Designing a minibinder against the head decoration protein from Alphaproteobacteria

Target sequence: MSTMTERARDLEVVLSEANGYRSRDTITIAAGAGDLDAGTVLGQVSSSKEYVPADPDAVDGSEVAAAVLLYRTDASVNSAKAVALVRDAEVKKPVLIFGAGFTTDELKTTAQLQLINIGIIPR

Starting binder: DEDEDDEEDEDEEDEEMYYYIKRIYNYFYSQYHKAKKNTKDKKKLKKYRRLYYNIYLILKYFKKPGVNTQELFKLAQYLLKRMKALQ

This is the structural model for those sequences.
């Protein structure tokens, strides 16, 4: 009941992006990934091509940051289609949401470098 | 009054950091190659590969305009600690 309405706002993470929304794609968030806030850093599972919160301890491909979620998306039970930044954008660094496995600043910096490699620049 | 000397010293420091990171990269390459031949634990092998990939990203972006070379150097040292702990 005490959940305040000020969870991360949809699109708040976007600082700039390529014209015509070419920075975005529709992706599938895997079933059981949780009720994800906008701004969540995502990794892609190589076998299924589905996205989950990036997990630096994973070994399935999701250990590499590959997208930033733009809208709150609930995949706690069923998989869900979502819109995410996947290229050519700038994002607000303080608004990025890292999963629980990001226990150090160095892990977060590594994930941000991975985002930079695909053209998503945290500021 | 010291700005030109400081700039030359910073360029030399960056070059020294770059070659130090390149030695770490070569070490990670060697450890990954050794693990690829010697381990059947796929999870452990992927951890070696990921460390090697992340140090490669540091080298790739080290000389780009606007990068924080000190932060990348600190990150490379962190990755080295993780590689040693994996063994």
């Amino acid at each position: 009941m005490s959940t305040m309405t000020e969870r991360a706002r949809d699109l708040e993470v976007v600082l700039s992006e390529a014209n015509g929304y070419r920075s975005r794609d529709t992706i599938t968030i895997a079933a059981g990934a949780g009720d994800l806030d906008a701004g969540t850093v995502l990794g892609q599972v190589s076998s299924s091509k589905e996205y989950v919160p990036a997990d630096p301890d994973a070994v399935d491909g999701s250990e590499v940051a590959a997208a930033v979620l733009l809208y709150r998306t609930d995949a706690s039970v069923n998989s869900a289609k979502a819109v995410a930044l996947v290229r050519d954008a700038e994002v607000k660094k303080p608004v990025l949401i890292f999963g629980a496995g990001f226990t150090t600043d160095e892990l977060k910096t590594t994930a941000q470098l991975q985002l930079i490699n695909i053209g998503i620049i945290p500021r | 009054d010291e700005d030109e000397d400081d700039e030359e010293d910073e360029d030399e420091e960056d070059e020294e950091m770059y070659y130090y990171i390149k030695r770490i990269y070569n070490y990670f390459y060697s450890q990954y190659h050794k693990a690829k031949k010697n381990t059947k634990d796929k999870k452990k092998l992927k951890k070696y590969r990921r460390l090697y990939y992340n140090i490669y990203l540091i080298l790739k972006y080290f000389k780009k305009p606007g990068v924080n070379t000190q932060e990348l150097f600190k990150l490379a040292q962190y990755l080295l600690k993780r590689m040693k702990a994996l063994q």

All structures and effects described here are model predictions, and none has been checked by experiment.

1. Q: Leu57, in the binder's second helix, rests against the target's Leu113, Gln114 and Asn117. What does Leu57 to Val do? A: Predicted affinity decreases, and the starting binder remains the working design. The candidate has no reliable modelled pose. Valine is shorter and branches next to the backbone, so it may fit this stretch of target helix less well.

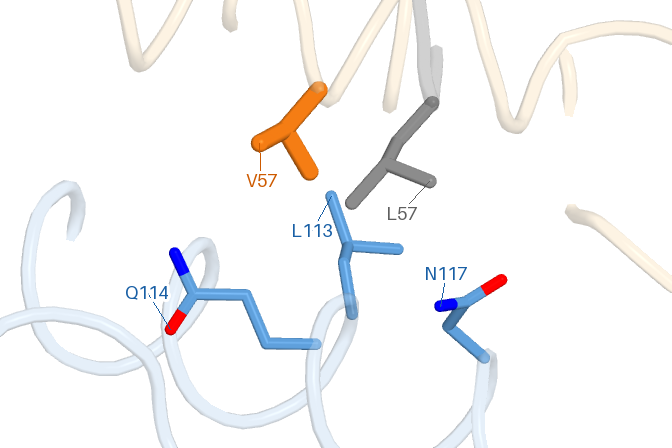
Leu57 to Val, with the old side chain in gray, the new one in orange and the target's Leu113, Gln114 and Asn117 in blue. The close-ups each come from a single predicted structure, whose polar contacts are dashed; some don't hold up in repeat predictions, and the text doesn't count them.

2. Q: Lys74, in the binder's third helix, has no lasting contact with the target. What follows from Lys74 to Arg? A: Predicted binding is stronger, and this candidate becomes the working design. Arginine keeps the positive charge but makes no lasting contact either, so the contacts do not explain the gain.

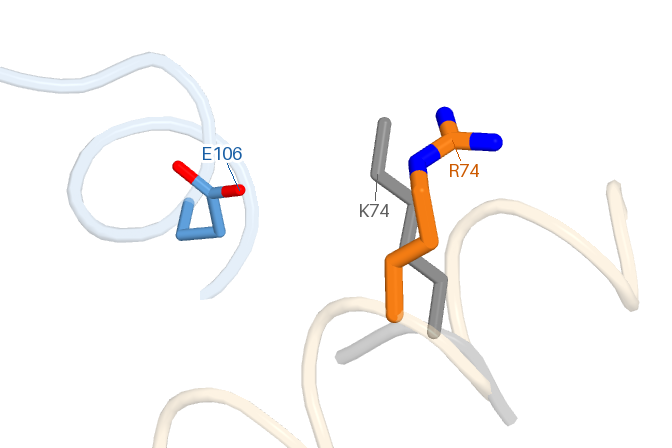
Lys74 to Arg, shown with the target's Glu106.

3. Q: The binder's Leu57 and third-helix Leu72 both touch the target's Leu113. How does a candidate with Leu57 to Gln and Leu72 to Phe fare? A: It is a much poorer predicted binder and is set aside. Its placement on the target is uncertain. A polar amide may suit Leu113 badly, though this pair alone cannot show which substitution is responsible.

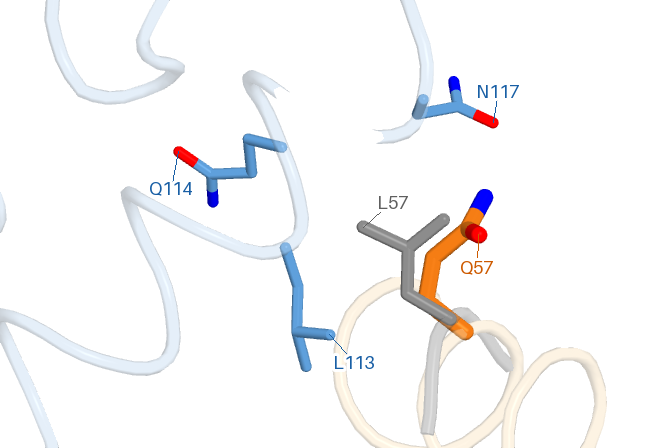
Leu57 to Gln, laid onto the earlier design's pose beside the target's Leu113, Gln114 and Asn117.

4. Q: Ile58, in the binder's second helix, only grazes the target's Leu113. What is the effect of Ile58 to Tyr? A: Computed binding goes down sharply, so Ile58 stays. No dependable pose emerges. There may be too little room here for a large, rigid ring.

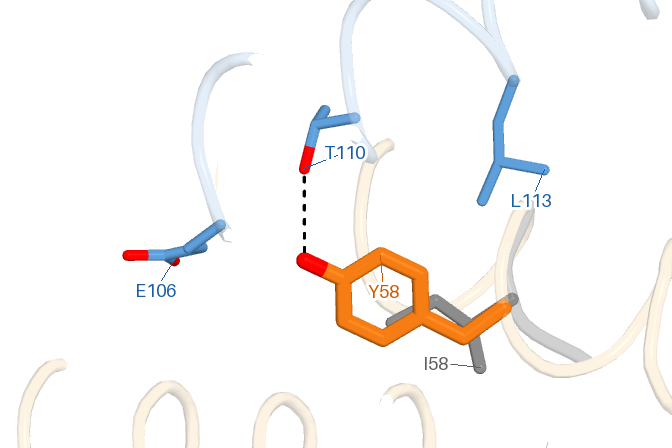
Ile58 to Tyr, with the target's Glu106, Thr110 and Leu113.

5. Q: The binder's loop residue Val67 has no persistent target contact, while Arg82 in its third helix forms a salt bridge with the target's Asp57. What comes of Val67 to Leu with Arg82 to Lys? A: Predicted affinity increases greatly, and both substitutions enter the working design. Leu67 brushes the target's Ile116, and Lys82 has no stable partner. The longer leucine may begin to cover a hydrophobic surface, but neither change can be credited alone. The salt bridge appears dispensable.

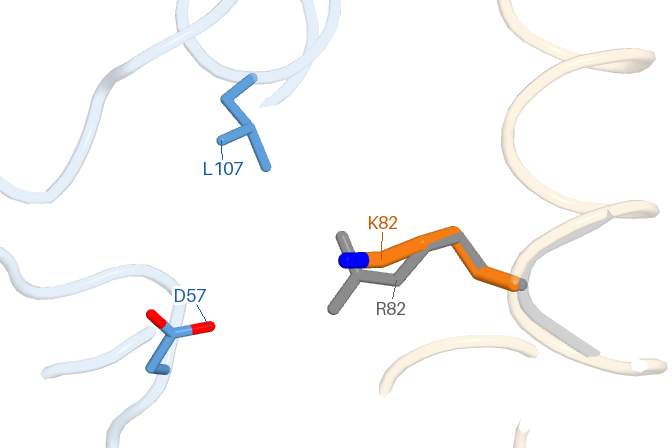
Arg82 to Lys, with the target's Asp57 and Leu107.

6. Q: In the binder's third helix, Glu71 makes no regular target contact and Tyr78 lies against the target's Glu106 and Leu107. What happens with Glu71 to Asp and Tyr78 to Leu? A: Predicted binding is far weaker, and neither is kept. Asp71 still has no partner, and Leu78 holds Glu106 but loses Leu107, while the binder's Tyr53 picks up the target's Val64. Losing the broad aromatic ring is a plausible cause, although Asp71 could contribute.

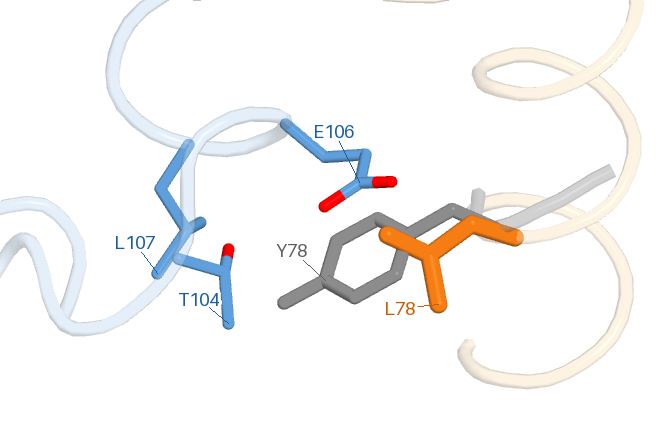
Tyr78 to Leu, with the target's Thr104, Glu106 and Leu107.

7. Q: With the binder's Tyr78 against the target's Glu106 and Leu107, what does Tyr78 to Asn do by itself? A: Computed binding again goes down steeply, and tyrosine is retained. Asn78 hydrogen bonds to Glu106 but lacks the ring's packing. Like leucine, it misses Leu107, suggesting that reach and surface area matter more here than a hydrogen bond.

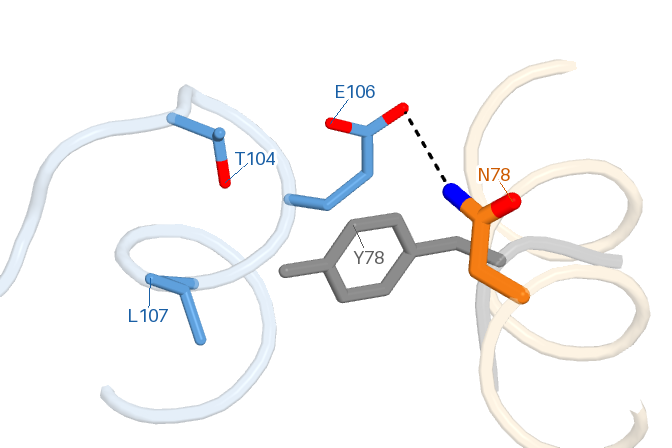
Tyr78 to Asn, with the target's Thr104, Glu106 and Leu107.

8. Q: Gly66, in the loop between the binder's second and third helices, has no consistent target contact. What does Gly66 to Tyr bring? A: The candidate is a better predicted binder and takes over as the working design. Tyr66 settles against the target's Ile116 and the strand residue Ile121. The ring probably helps by covering hydrophobic side chains that glycine cannot reach.

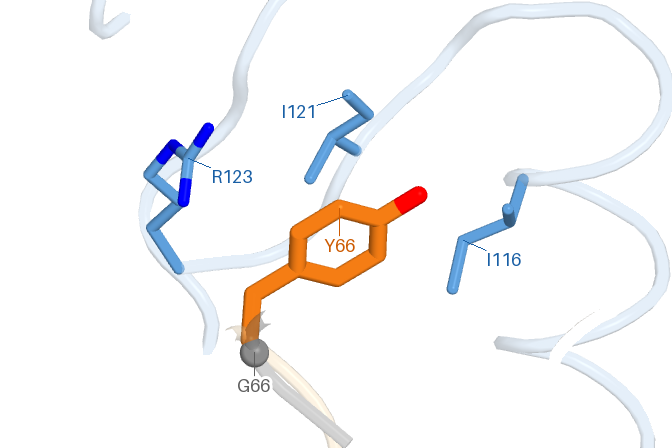
Gly66 to Tyr, with the target's Ile116, Ile121 and Arg123.

9. Q: The binder's Leu57 meets the target's Leu113, Gln114 and Asn117. What results from Leu57 to Ile, its isomer? A: Predicted affinity decreases substantially, so leucine stays. Ile57 touches the same residues, but contacts shift elsewhere. The binder's Leu67 gains the target's Leu113 and its Glu71 hydrogen bonds to the target's Thr109, while its Tyr61 and Tyr78 lose the target's Leu113 and Leu107, respectively. As with valine, branching near the backbone may disturb how the helix sits.

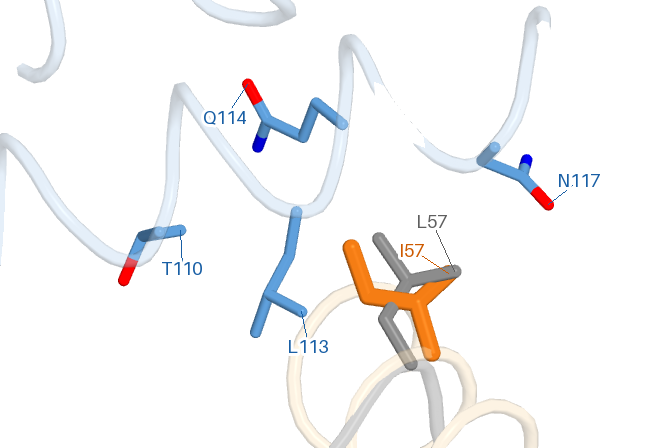
Leu57 to Ile, with the target's Thr110, Leu113, Gln114 and Asn117.

10. Q: Neither Asp9, in the binder's first helix, nor its Arg74 stays in contact with the target. What do Asp9 to Glu and Arg74 to Lys do together? A: Predicted binding is essentially unchanged, and the working design stands. Both new residues keep the old charge, and neither engages the target. Since this reverses the earlier substitution at 74 without evident cost, arginine's advantage may depend on context.

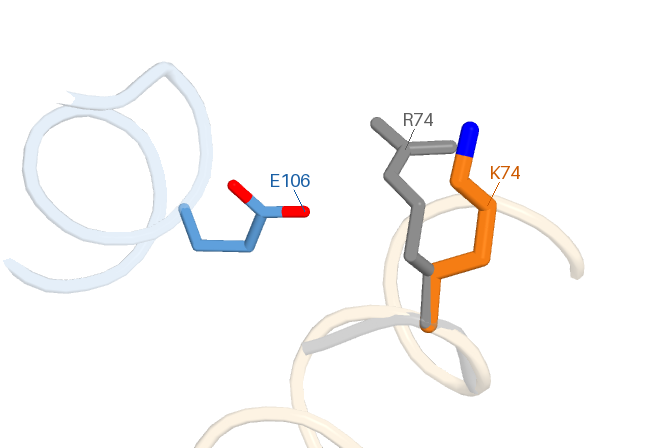
Arg74 to Lys, with the target's Glu106.

11. Q: What about Leu57 to Tyr, where the binder's leucine contacts the target's Leu113, Gln114 and Asn117? A: This candidate is a poorer predicted binder and is dropped. Tyr57 touches Gln114 and Asn117 and hydrogen bonds to the latter, but leaves Leu113. The binder's Tyr53 also loses its hydrogen bond to Asn117. The ring seems to trade one polar contact for another while giving up hydrophobic packing.

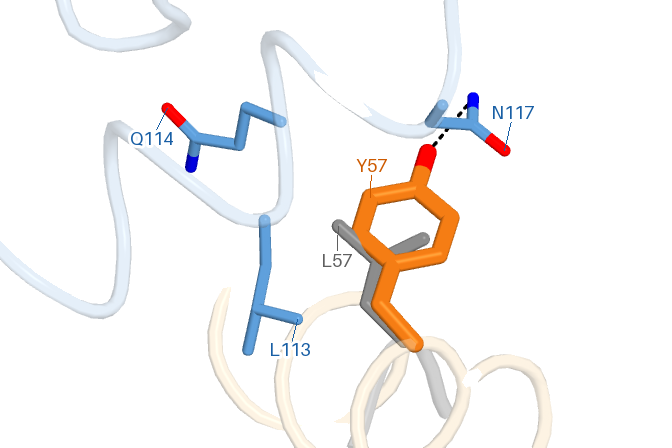
Leu57 to Tyr, with the target's Leu113, Gln114 and Asn117.

12. Q: Arg50, in the binder's second helix, touches the target's Glu63 and Val64 and forms a salt bridge with Glu63. The binder's Tyr66 covers the target's Ile116 and Ile121. How do Arg50 to Gly and Tyr66 to Thr fare? A: Computed binding holds about level, and the pair is not adopted. Gly50 has no lasting contact, and Thr66 keeps only Ile121. The binder's Lys46 loses a hydrogen bond to the backbone of the target's Val59, but its Lys47 gains one to the backbone of the target's Asp57, and its Leu67 reaches the target's Leu113. These gains may offset the losses.

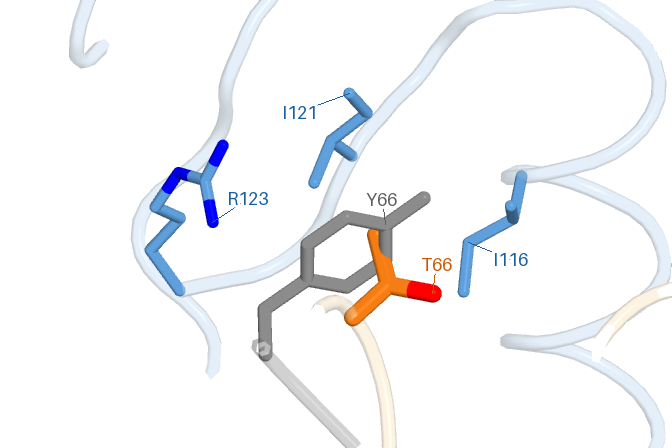
Tyr66 to Thr, with the target's Ile116, Ile121 and Arg123.

13. Q: The binder's Arg50 pairs with the target's Glu63 and touches its Val64. What does Arg50 to Lys do? A: Predicted binding is weaker, so arginine remains. Lys50 touches Glu63 and hydrogen bonds to the backbone of the target's Pro56, without the salt bridge or the Val64 contact. The binder's Lys47 also loses the target's Val59. Glycine gave up the salt bridge too with no net cost in its pair, so the trouble may lie in how lysine reshuffles these loop contacts.

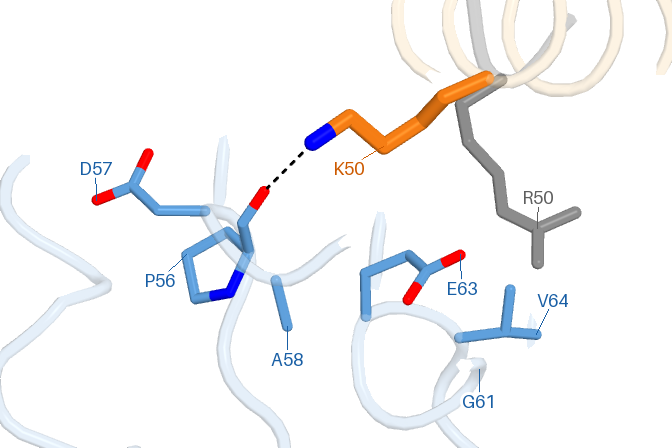
Arg50 to Lys, with the target's Pro56, Asp57, Glu63 and Val64.

14. Q: The binder's Leu72 leans on the target's Leu113. What does Leu72 to Phe do alone? A: Predicted affinity barely moves, and Leu72 stays. Phe72 keeps the hydrophobic contact, while the binder's Leu67 shifts from the target's Ile116 to its Thr109 and Leu113. This tolerance points to Gln57 as the likelier problem in candidate 3, although the working design has since changed.

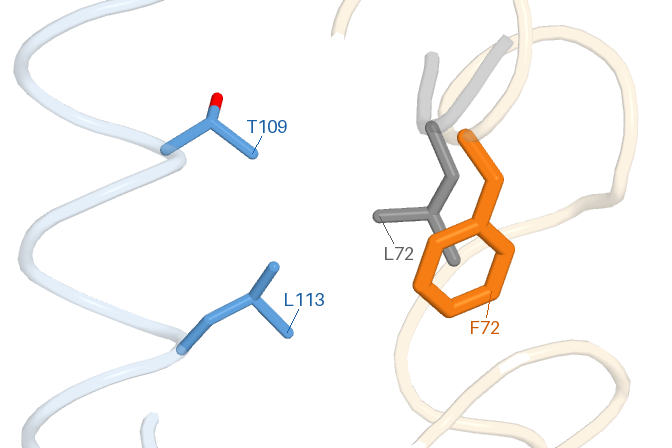
Leu72 to Phe, with the target's Thr109 and Leu113.

15. Q: The binder's Tyr66 touches the target's Ile116 and Ile121, and its third-helix Leu75 touches the target's Glu106 and Thr109. What follows from Tyr66 to Met with Leu75 to His? A: Computed binding goes down a long way, and both are discarded. Met66 keeps only Ile121. His75 retains leucine's partners and also packs against and hydrogen bonds to the target's Thr110. Threonine at 66 lost Ile116 too without a net penalty, so a bulky, polar ring at 75 is the likelier cause, though it is not isolated.

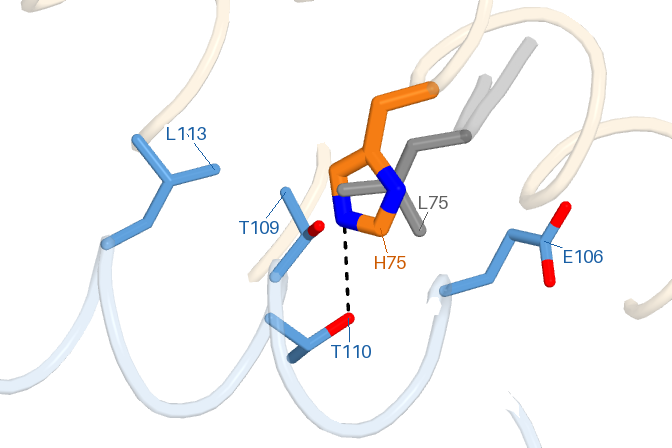
Leu75 to His, with the target's Glu106, Thr109, Thr110 and Leu113.

16. Q: The binder's Leu57 contacts the target's Leu113, Gln114 and Asn117, and its Tyr78 contacts the target's Glu106 and Leu107. What do Leu57 to Val and Tyr78 to Arg do together? A: Predicted binding is much weaker, and the working design is unchanged. The candidate cannot be placed with confidence. Val57 was already unfavorable alone, so the separate effect of Arg78 is unknown.

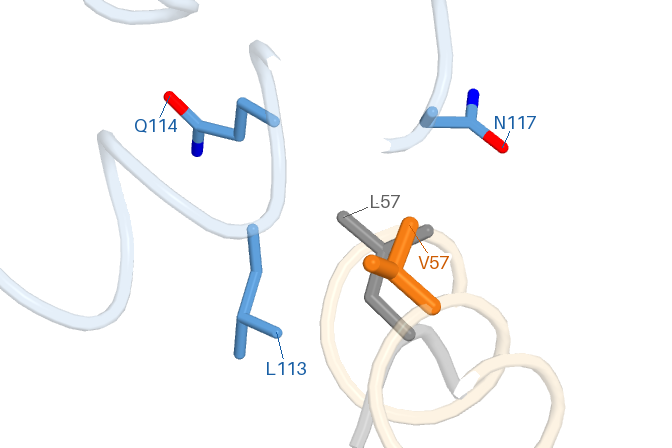
Leu57 to Val, with the target's Leu113, Gln114 and Asn117.

17. Q: Lys46, in the binder's second helix, touches the target's Val59 and hydrogen bonds to its backbone. The binder's Leu75 meets the target's Glu106 and Thr109. What comes of Lys46 to Gln with Leu75 to Ala? A: Predicted affinity increases, making this the working design. Gln46 still touches Val59 but now hydrogen bonds to the target's Glu63, and Ala75 keeps only Thr109. The binder's Ile58 and Leu67 both pack against the target's Leu113, and its Glu71 hydrogen bonds to Thr109. A small residue at 75 may let its neighbors settle closer, but Gln46 could share the credit.

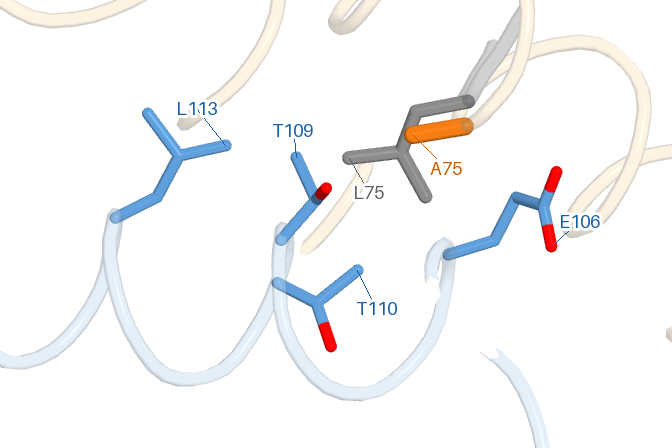
Leu75 to Ala, with the target's Glu106, Thr109, Thr110 and Leu113.

18. Q: Lys43, in the binder's second helix, lies against the target's Val59. What is the effect of Lys43 to Trp? A: Computed binding stays about the same, and lysine is kept. Trp43 touches the same valine and finds no new partner, so its extra surface probably goes unused.

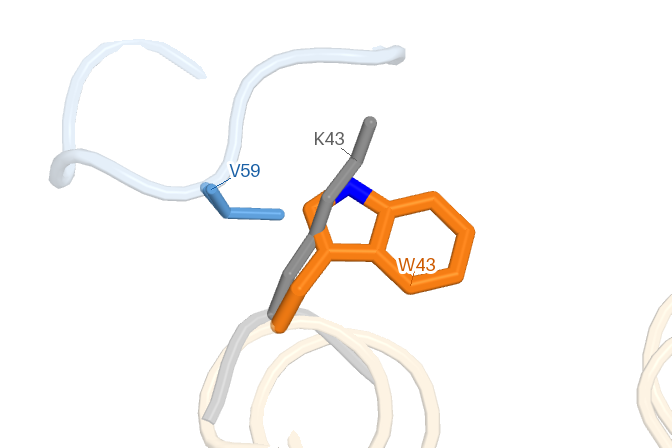
Lys43 to Trp, with the target's Val59.

19. Q: The binder's Arg50 touches the target's Val64 and forms a salt bridge with its Glu63, while the binder's Arg74 now skims the target's Glu106. How do Arg50 to His and Arg74 to Thr fare? A: The candidate is neither a better nor a poorer predicted binder, and is not carried forward. His50 touches both of arginine's partners, replacing the salt bridge with a hydrogen bond to Glu63's backbone. Thr74 and the binder's Ala75 pack against Glu106, but the binder's Leu67 loses the target's Leu113 and its Glu71 loses the target's Thr109. The changes may roughly cancel.

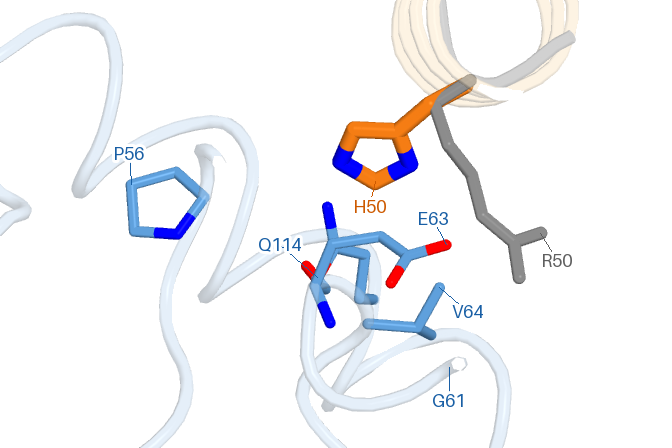
Arg50 to His, with the target's Pro56, Gly61, Glu63 and Val64.

The best design is candidate 17, a far better predicted binder than the start, with a confidently modelled interface. It carries Lys46 to Gln, Gly66 to Tyr, Val67 to Leu, Lys74 to Arg, Leu75 to Ala and Arg82 to Lys.

Final binder: DEDEDDEEDEDEEDEEMYYYIKRIYNYFYSQYHKAKKNTKDKKKLQKYRRLYYNIYLILKYFKKPYLNTQELFRAAQYLLKKMKALQ

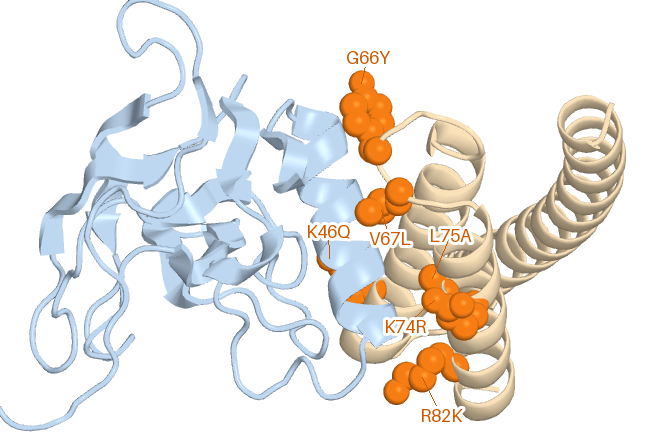
The final complex, with the target in pale blue, the binder in pale orange and side chains that differ from the start as orange spheres.

The predictions favor a binder that fits closely along the target's helix from Glu106 to Asn117. Leucine at binder position 57 is the clearest preference, outperforming shorter, differently branched, polar and aromatic replacements. The binder's Ile58, Tyr61, Leu67 and Leu72 join it around the target's Leu113, with phenylalanine tolerated at 72. The binder's Tyr53, Lys60 and Tyr61 hydrogen bond to the target's Asn117, and its Asn54 to the target's Gln114, though these positions are never varied.

On either side, the predictions favor tyrosine at binder position 78, reaching the target's Leu107, and tyrosine over glycine at 66, reaching the target's Ile116 and Ile121. Leucine at 67 and a small residue at 75 also look favorable, on evidence from paired substitutions. Binder positions 43, 46 and 50, facing the target's loop around Val59 and Glu63, seem more forgiving, and neither starting salt bridge appears essential.

The predictions argue against replacing the binder's Leu57 or Tyr78, against tyrosine at 58 and lysine at 50, and, less certainly, against histidine at 75. They also discourage trading well-fitted packing for a new hydrogen bond.